Nanobody mutations against RNA polymerase subunit Rpo5

The target was DNA-directed RNA polymerase subunit Rpo5 from Candidatus Parvarchaeota, or possibly one domain of it.

Target sequence: MDIDIFANRLSPKYKILDSNEADSILLRFKCSRSNLPKIRMADPAVIALKANEGDILEITRASKTAGEAVYYRVVIR

Starting nanobody, numbered sequentially along the chain: QVQLQQSGGGLVQAGGSLRLSCAASGRTSNIALMGWFRQAPGKEREFVGGIQWSDGSTTYADSVRGRFTISRDDAKATVYLQMNSLKPEDTAVYYCATLLVYRDGGSKVLDYIWGQGTQVTVSS

Predicted structure:
């Protein structure tokens, strides 16, 4: 386990979307995986999740102004 | 999902010892890591040490290596911080934290839970 991810004071919540969830997000935003922001296989969160190339991650951050901010990234090499 | 309850702490003279406890409750089978952070007045929160739940291996910040020891009770999902040879610079609020990894339906999730904090004060 990469201790750097544990040491981050304000680490976001990460979720690997299953195929149905991923399809729903792509349909909702009318985009493809190639249009999403990226996150690399070397990222500590990707390593901790054991995510694979092509997985879509849902990332939730606490925000003082908006309550929660949710965004999506696709795993790349 | 998981709640953390910290205990221990207080006032001790330099050179003394304290033991902090952090008990996890709820869905504790999801725990991947537990550990300790601290925050001194006017400083950012810093990592103190952690224990990987799968194999019990520990990691420590350089500033506490050799003086602090992390141990656990698997059955109680509890982690301990034994602090020896305490120095005034160890004065801080100490936080227990856990990293959770679990499945929500078919989806894998990584999340963090923090304890409430406990004051440790080391007088010279």
């Amino acid at each position: 386990m990469d201790i750097d991810i544990f040491a981050n004071r304000l680490s976001p919540k990460y979720k690997i979307l299953d195929s149905n969830e991923a399809d729903s997000i792509l349909l909702r935003f009318k985009c493809s995986r190639s249009n999403l922001p990226k996150i690399r296989m070397a990222d500590p969160a990707v390593i901790a999740l054991k995510a694979n190339e092509g997985d879509i991650l849902e990332i939730t951050r606490a925000s003082k102004t908006a309550g929660e901010a949710v965004y999506y990234r696709v795993v790349i090499r | 999902q998981v709640q953390l309850q910290q205990s221990g702490g207080g006032l001790v003279q330099a050179g003394g010892s304290l033991r902090l406890s952090c008990a996890a409750s709820g869905r504790t089978s999801n725990i991947a890591l537990m550990g300790w952070f601290r925050q001194a007045p006017g400083k950012e929160r810093e990592f103190v040490g952690g224990i990987q739940w799968s194999d019990g291996s520990t990691t420590y910040a350089d500033s506490v290596r050799g003086r602090f020891t992390i141990s656990r009770d698997d059955a109680k999902a509890t982690v301990y911080l034994q602090m020896n040879s305490l120095k005034p610079e160890d004065t801080a609020v100490y936080y227990c934290a856990t990293l959770l990894v679990y499945r929500d339906g078919g989806s894998k999730v990584l999340d963090y839970i923090w304890g409430q904090g406990t004051q440790v004060t080391v007088s010279s």

All structures and effects on binding reported here were computed, not measured.

1. The first mutant changed binder alanine 97 to methionine and tyrosine 112 to aspartate, both in CDR3. Ala97 had touched target Phe6, while Tyr112 had packed against target Ile5, Phe6 and Ser11 and hydrogen-bonded to the Ile5 backbone. The mutant ranked lower and was dropped. It had no reliable pose, so neither mutation could be singled out.

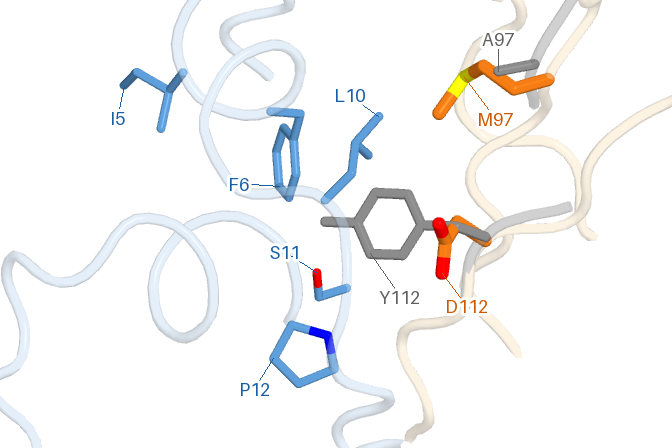
Tyrosine 112 to aspartate and alanine 97 to methionine near target Ile5, Phe6 and Ser11, with old side chains gray, new ones orange and target residues blue. Throughout, dashed lines are the polar contacts of just the one model drawn; only those that persist from model to model count as bonds in the text.

2. Binder lysine 108 to aspartate replaced a residue that lay against target Ile16 and Leu49 and hydrogen-bonded to both backbones. This mutant was expected to be a weaker binder. Its placement was uncertain, but a short, acidic side chain probably could not reproduce lysine's reach along these hydrophobic residues.

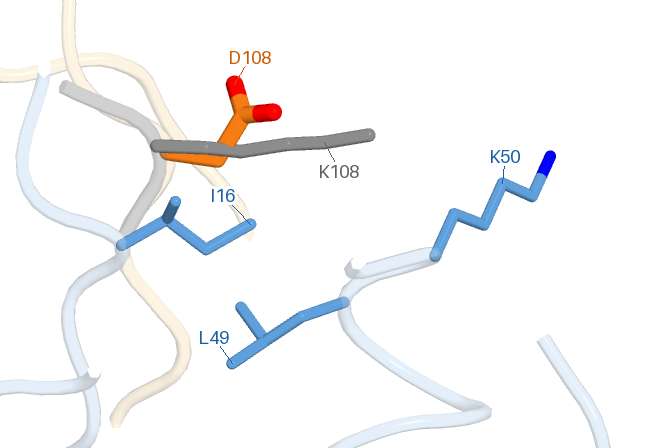
Lysine 108 to aspartate beside target Ile16, Leu49 and Lys50.

3. Binder lysine 108 to methionine was paired with tyrosine 112 to phenylalanine, altering the residues that had gripped target Ile16 and Leu49, and target Ile5, Phe6 and Ser11, respectively. The pair came out behind in the prediction, with no dependable pose. Both mutations kept bulk but removed a polar tip, so lost hydrogen bonds may have mattered.

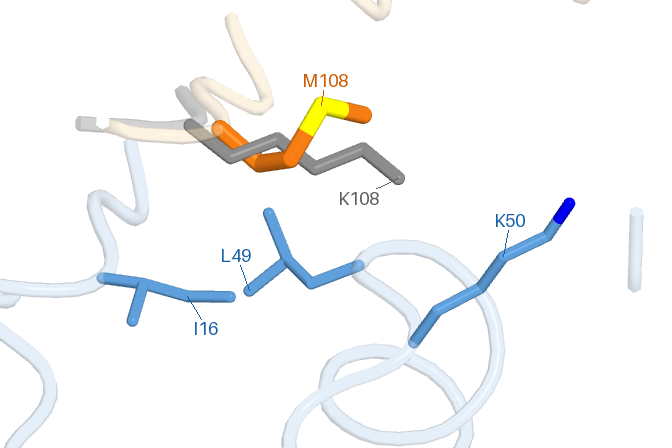
Lysine 108 to methionine beside target Ile16, Leu49 and Lys50.

4. Binder leucine 110 to phenylalanine changed a residue nestled among target Ile5, Tyr14, Ala48 and Leu49, its backbone paired with that of Tyr14. By the model, the mutant was less likely to bind. No trustworthy pose emerged, and the ring may have been too large for this pocket.

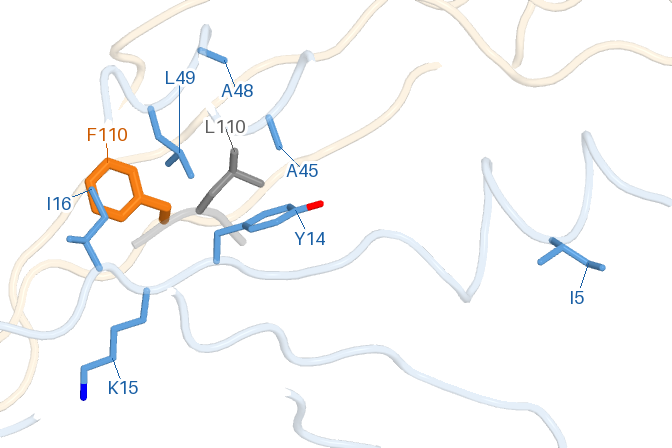
Leucine 110 to phenylalanine among target Ile5, Tyr14, Ala48 and Leu49.

5. Binder leucine 33 to tyrosine, in CDR1, came with serine 107 to tyrosine, in CDR3. Leu33 had touched target Met1 and Phe6; Ser107 had touched target Lys15 and hydrogen-bonded to Glu21 and the Ile16 backbone. The mutant ranked about level with the starting design, which was retained. In a different pose, Tyr33 met target Pro44 and Ile47, while Tyr107 lay on target Lys13 and Lys15 and hydrogen-bonded to Glu58. The new contacts apparently only offset those lost.

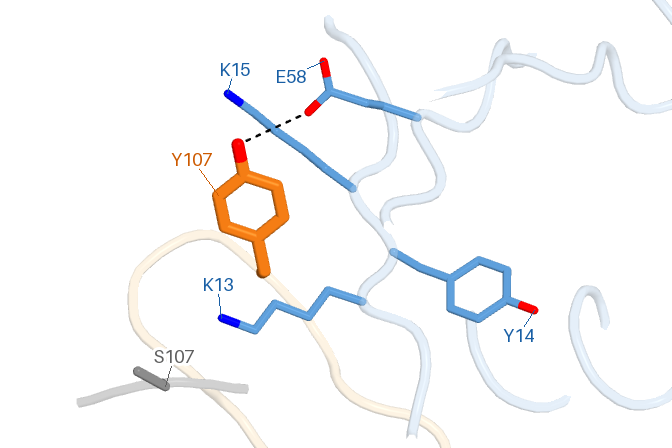
Serine 107 to tyrosine near target Lys13, Lys15 and Glu58, with the old binder superimposed on the new pose.

6. Binder leucine 99 to valine and aspartate 111 to glutamate altered CDR3 residues touching target Phe6 and Lys13, respectively. The modelled interface improved greatly, and this became the best design so far. Val99 contacted target Met1 and Ile5 as well as Phe6, and Glu111 stayed on Lys13. Binder Tyr112 gained target Pro12 and binder Trp114 gained Ser11, although binder Leu110 and Tyr112 lost some packing. The smaller valine may have seated the hydrophobic N-terminus better, but the two mutations were not tested separately.

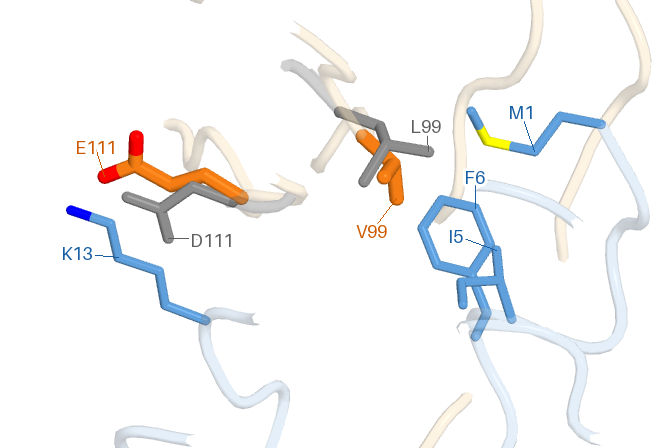
Leucine 99 to valine and aspartate 111 to glutamate with target Met1, Ile5, Phe6 and Lys13.

7. Binder leucine 110 to isoleucine reshaped a side chain now resting on target Tyr14, Ala45 and Leu49. The mutant ranked far lower and could not be placed with confidence. Size and hydrophobicity were unchanged, so branching next to the backbone may have suited the pocket poorly.

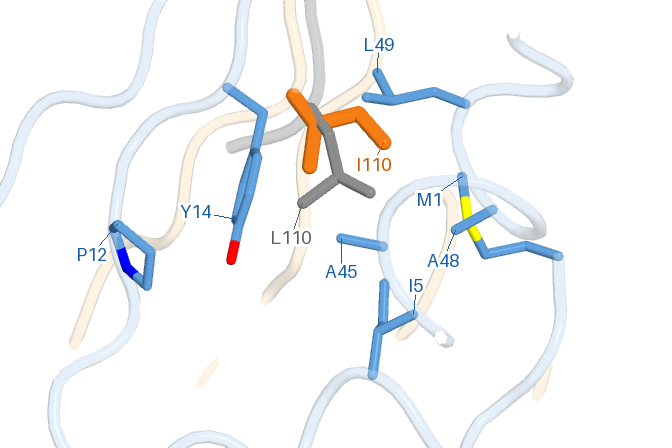
Leucine 110 to isoleucine among target Tyr14, Ala45, Ala48 and Leu49.

8. Binder tyrosine 102 to phenylalanine accompanied lysine 108 to glycine. Tyr102 had only grazed target Lys13, whereas Lys108 had held target Ile16 and Leu49. A weaker binder was predicted. The pose changed, with Phe102 making no lasting contact and Gly108 pairing its backbone with target Tyr14 instead of Ile16. Losing the lysine side chain may have let the loop slip along the target strand.

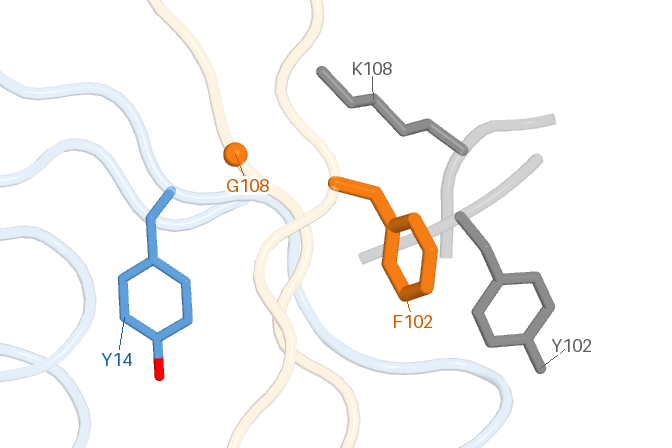
Lysine 108 to glycine and tyrosine 102 to phenylalanine with target Tyr14, the old binder overlaid on the new pose.

9. Binder serine 107 to asparagine lengthened a residue that, in the best design so far, touched target Lys15 and hydrogen-bonded to Glu21. The mutant came out ahead in the prediction and was carried forward. Asn107 kept those contacts and restored the hydrogen bond to the target Ile16 backbone, while binder Val101 gained target Leu49. The amide probably bridged the two polar partners more readily than a short hydroxyl.

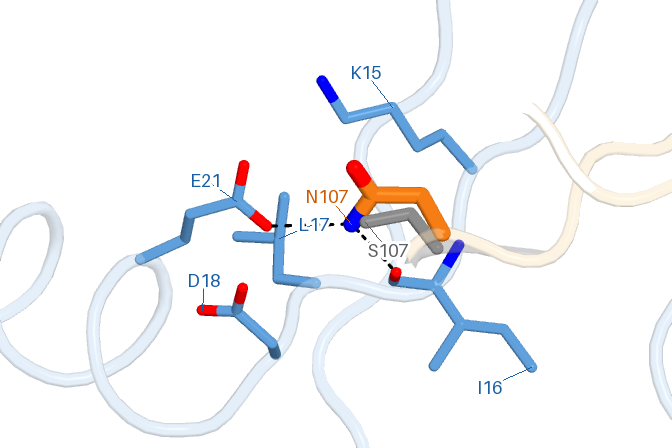
Serine 107 to asparagine beside target Lys15, Ile16 and Glu21.

10. This mutant combined binder asparagine 107 to arginine, lysine 108 to isoleucine and valine 109 to arginine. Together the old residues had engaged target Lys13, Lys15, Ile16, Glu21 and Leu49. The modelled interface deteriorated sharply. In a shifted pose, Arg107 met target Lys13, Ile108 touched Leu49 and paired with the Tyr14 backbone, and Arg109 moved to Asn8 and Ser11. The salt bridge from binder Glu44 to target Arg9 also disappeared. The arginines may have been repelled by the target's lysines, though no mutation was isolated.

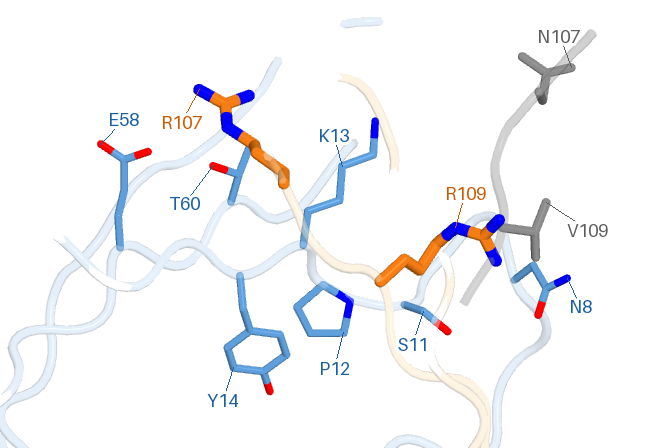
Asparagine 107 to arginine and valine 109 to arginine near target Asn8, Ser11 and Lys13, with the old binder superimposed on the new pose.

11. Binder tyrosine 102 to aspartate was made with tyrosine 112 to leucine. Tyr102 had brushed target Lys13; Tyr112 had packed on target Phe6, Ser11 and Pro12 and hydrogen-bonded to the Ile5 backbone. The mutant was much less likely to bind, by the model. Asp102 found no stable partner, and Leu112 touched target Leu10 and Pro12, forming a backbone hydrogen bond with the latter. Binder Val101 lost target Ala48 and Leu49, and binder Leu110 lost Ala45, but contacts were gained near the target's N-terminus. These changes did not clearly explain so large a drop.

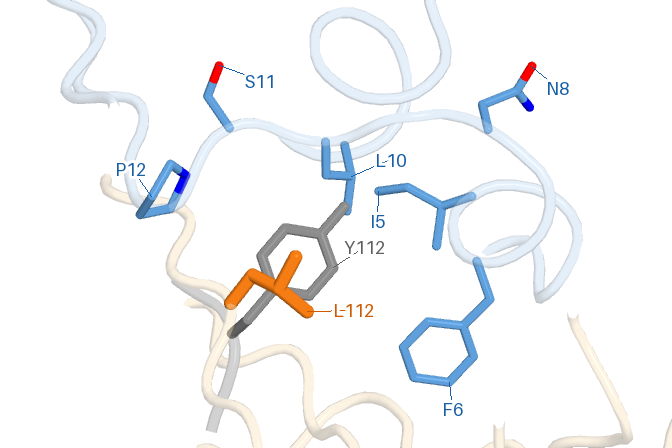
Tyrosine 112 to leucine near target Phe6, Leu10, Ser11 and Pro12.

12. Binder leucine 33 to phenylalanine was combined with asparagine 107 to serine. Leu33 had covered target Met1, Ile3 and Phe6, and Asn107 had engaged target Lys15, Ile16 and Glu21. The mutant ranked lower. It docked differently, with Phe33 on target Pro44, Ile47 and Ala48 and Ser107 touching only Lys13. As in mutant 5, a ring at position 33 seemed to prefer another surface, although undoing the asparagine may also have contributed.

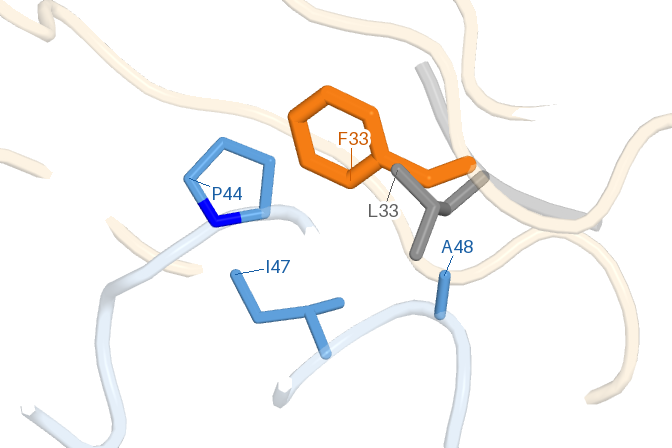
Leucine 33 to phenylalanine near target Pro44, Ile47 and Ala48, with the old binder overlaid on the new pose.

13. Binder glycine 35 to tyrosine, leucine 110 to glycine and tyrosine 112 to phenylalanine were introduced together. Gly35 had skimmed target Phe6, Leu110 had packed on target Tyr14, Ala45 and Leu49, and Tyr112 had engaged target Ile5, Phe6, Ser11 and Pro12. Predicted binding was essentially unchanged, and the mutations were not kept. The pose shifted, bringing Tyr35 onto target Pro44 and taking binder Leu33 off the N-terminus. Gly110 kept its backbone bond to target Tyr14, while Phe112 packed on Tyr14 and Ala45, perhaps standing in for the missing leucine.

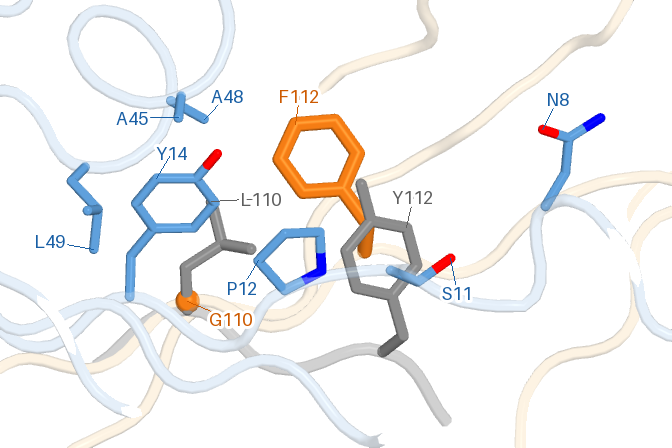
Tyrosine 112 to phenylalanine and leucine 110 to glycine near target Pro12, Tyr14, Ala45 and Leu49.

14. Binder valine 99 to isoleucine was paired with tyrosine 102 to phenylalanine. Val99 had sat against target Met1, Ile5 and Phe6, with Tyr102 at the fringe of target Lys13. The result was expected to be a weaker binder. In a different pose, Ile99 lay on target Pro44 and Ala48, and Phe102 had no consistent contact. Position 99 may have had little room beyond valine, but every mutant lacking Tyr102 had also fallen behind.

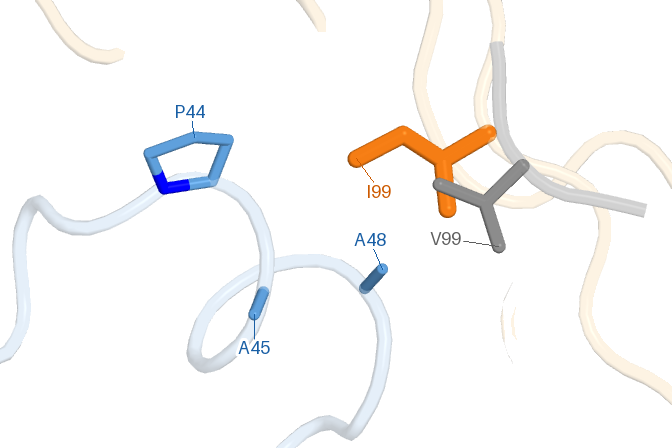
Valine 99 to isoleucine near target Pro44, Ala45 and Ala48, with the old binder superimposed on the new pose.

15. Binder valine 101 to leucine came with tyrosine 112 to glutamine. Val101 had touched target Ala48 and Leu49, and Tyr112 had engaged target Ile5, Phe6, Ser11 and Pro12. The mutant ranked higher and became the best design so far. Leu101 reached target Met1, and Gln112 touched Leu10 and made a backbone hydrogen bond with Pro12. Binder Ala32, Thr59 and Leu110 gained target Met1, Ile3 and Ala48, respectively, while binder Val99 lost Ile5. Leu112 had made the same Pro12 bond in mutant 11, so that bond alone could not explain the gain.

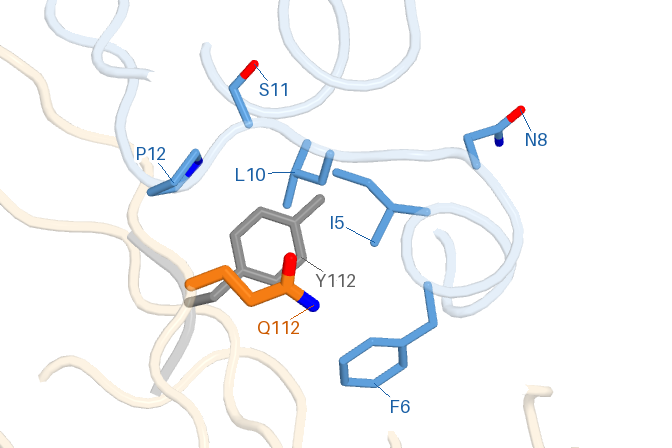
Tyrosine 112 to glutamine near target Phe6, Leu10, Ser11 and Pro12.

16. This mutant changed binder alanine 32 to glycine, leucine 33 to valine and aspartate 104 to glutamate. Ala32 had touched target Met1, Leu33 had covered target Met1, Ile3 and Phe6, and Asp104 had lacked a regular partner. The modelled interface improved, and all three were carried forward. Gly32 hardly met Met1, Val33 added target Ile5, and Glu104 formed a salt bridge with target Lys13. Binder Gln52 gained target Asp2 and Ile3, including a hydrogen bond to the Ile3 backbone, although binder Glu44 lost target Arg9 and binder Leu101 lost Met1. Smaller CDR1 side chains may have let the target's N-terminus settle closer.

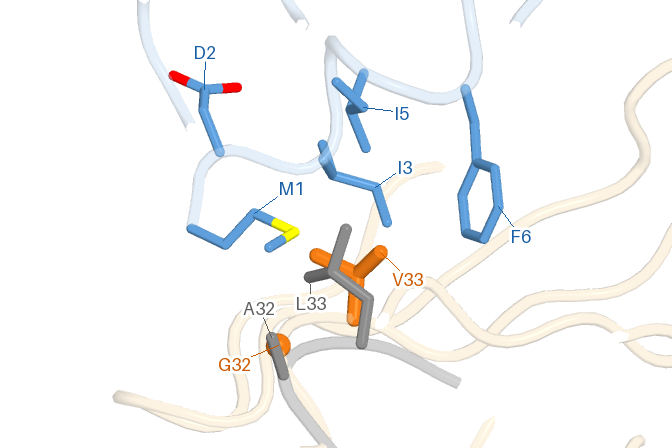
Leucine 33 to valine and alanine 32 to glycine beside target Met1, Ile3, Ile5 and Phe6.

17. Binder glutamate 104 to aspartate shortened the side chain that formed the salt bridge with target Lys13. The mutant came out about even in the prediction, and Glu104 was retained. Asp104 made no persistent contact, suggesting that the bridge added little and that the preceding gain came mainly from the CDR1 pair.

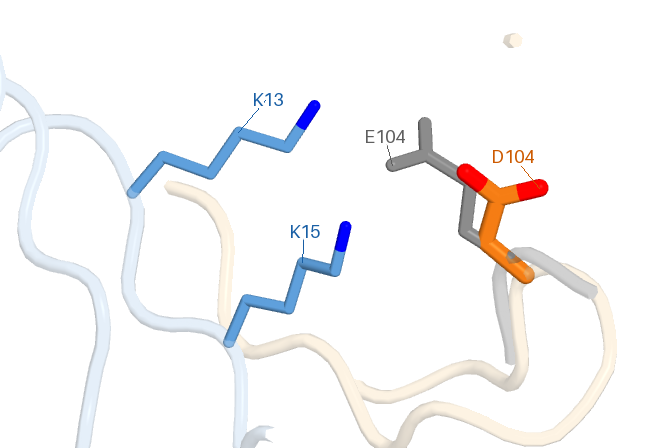
Glutamate 104 to aspartate near target Lys13 and Lys15.

Mutant 16 was the best design overall, with a confidently modelled interface, and it ranked far above the start. It carried Gly32, Val33, Val99, Leu101, Glu104, Asn107, Glu111 and Gln112.

Final sequence: QVQLQQSGGGLVQAGGSLRLSCAASGRTSNIGVMGWFRQAPGKEREFVGGIQWSDGSTTYADSVRGRFTISRDDAKATVYLQMNSLKPEDTAVYYCATVLLYREGGNKVLEQIWGQGTQVTVSS

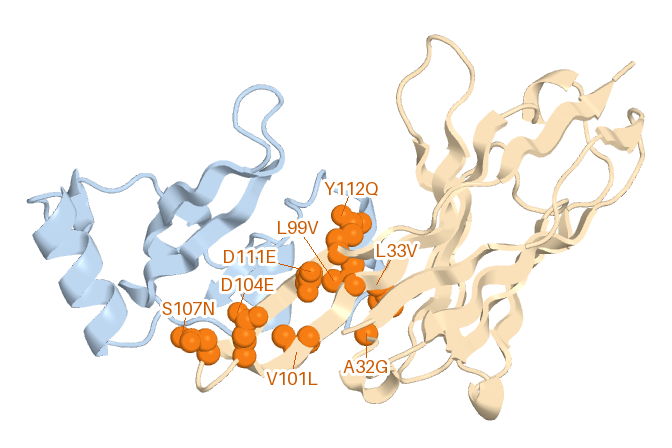
The whole final complex, with the target pale blue, the binder pale orange and side chains that differ from the start shown as orange spheres.

The predictions favored a binder that held two parts of this target. The hydrophobic N-terminal patch of Met1, Ile3, Ile5 and Phe6 was best met by compact valines at binder positions 33 and 99, supported by binder Phe37, Phe47, Gln52, Thr59 and Ala97. Along the target stretch from Pro12 to Ile16, CDR3 made backbone hydrogen bonds through positions 108, 110 and 112. There the predictions favored a small amide at 107 for target Ile16 and Glu21, lysine at 108 against target Ile16 and Leu49, and leucine at 110 in the pocket of target Tyr14, Ala45, Ala48 and Leu49. Binder Glu111 and Gln112 were supported only in combination with other mutations, and the salt bridge from position 104 appeared dispensable.

The clearest things to avoid were aspartate at 108 and phenylalanine or isoleucine at 110. Evidence from combined mutations also weighed against other replacements of Lys108 or Tyr102, arginines facing target Lys13 and Lys15, and aromatic rings at 33, which accompanied a change of pose without any predicted gain.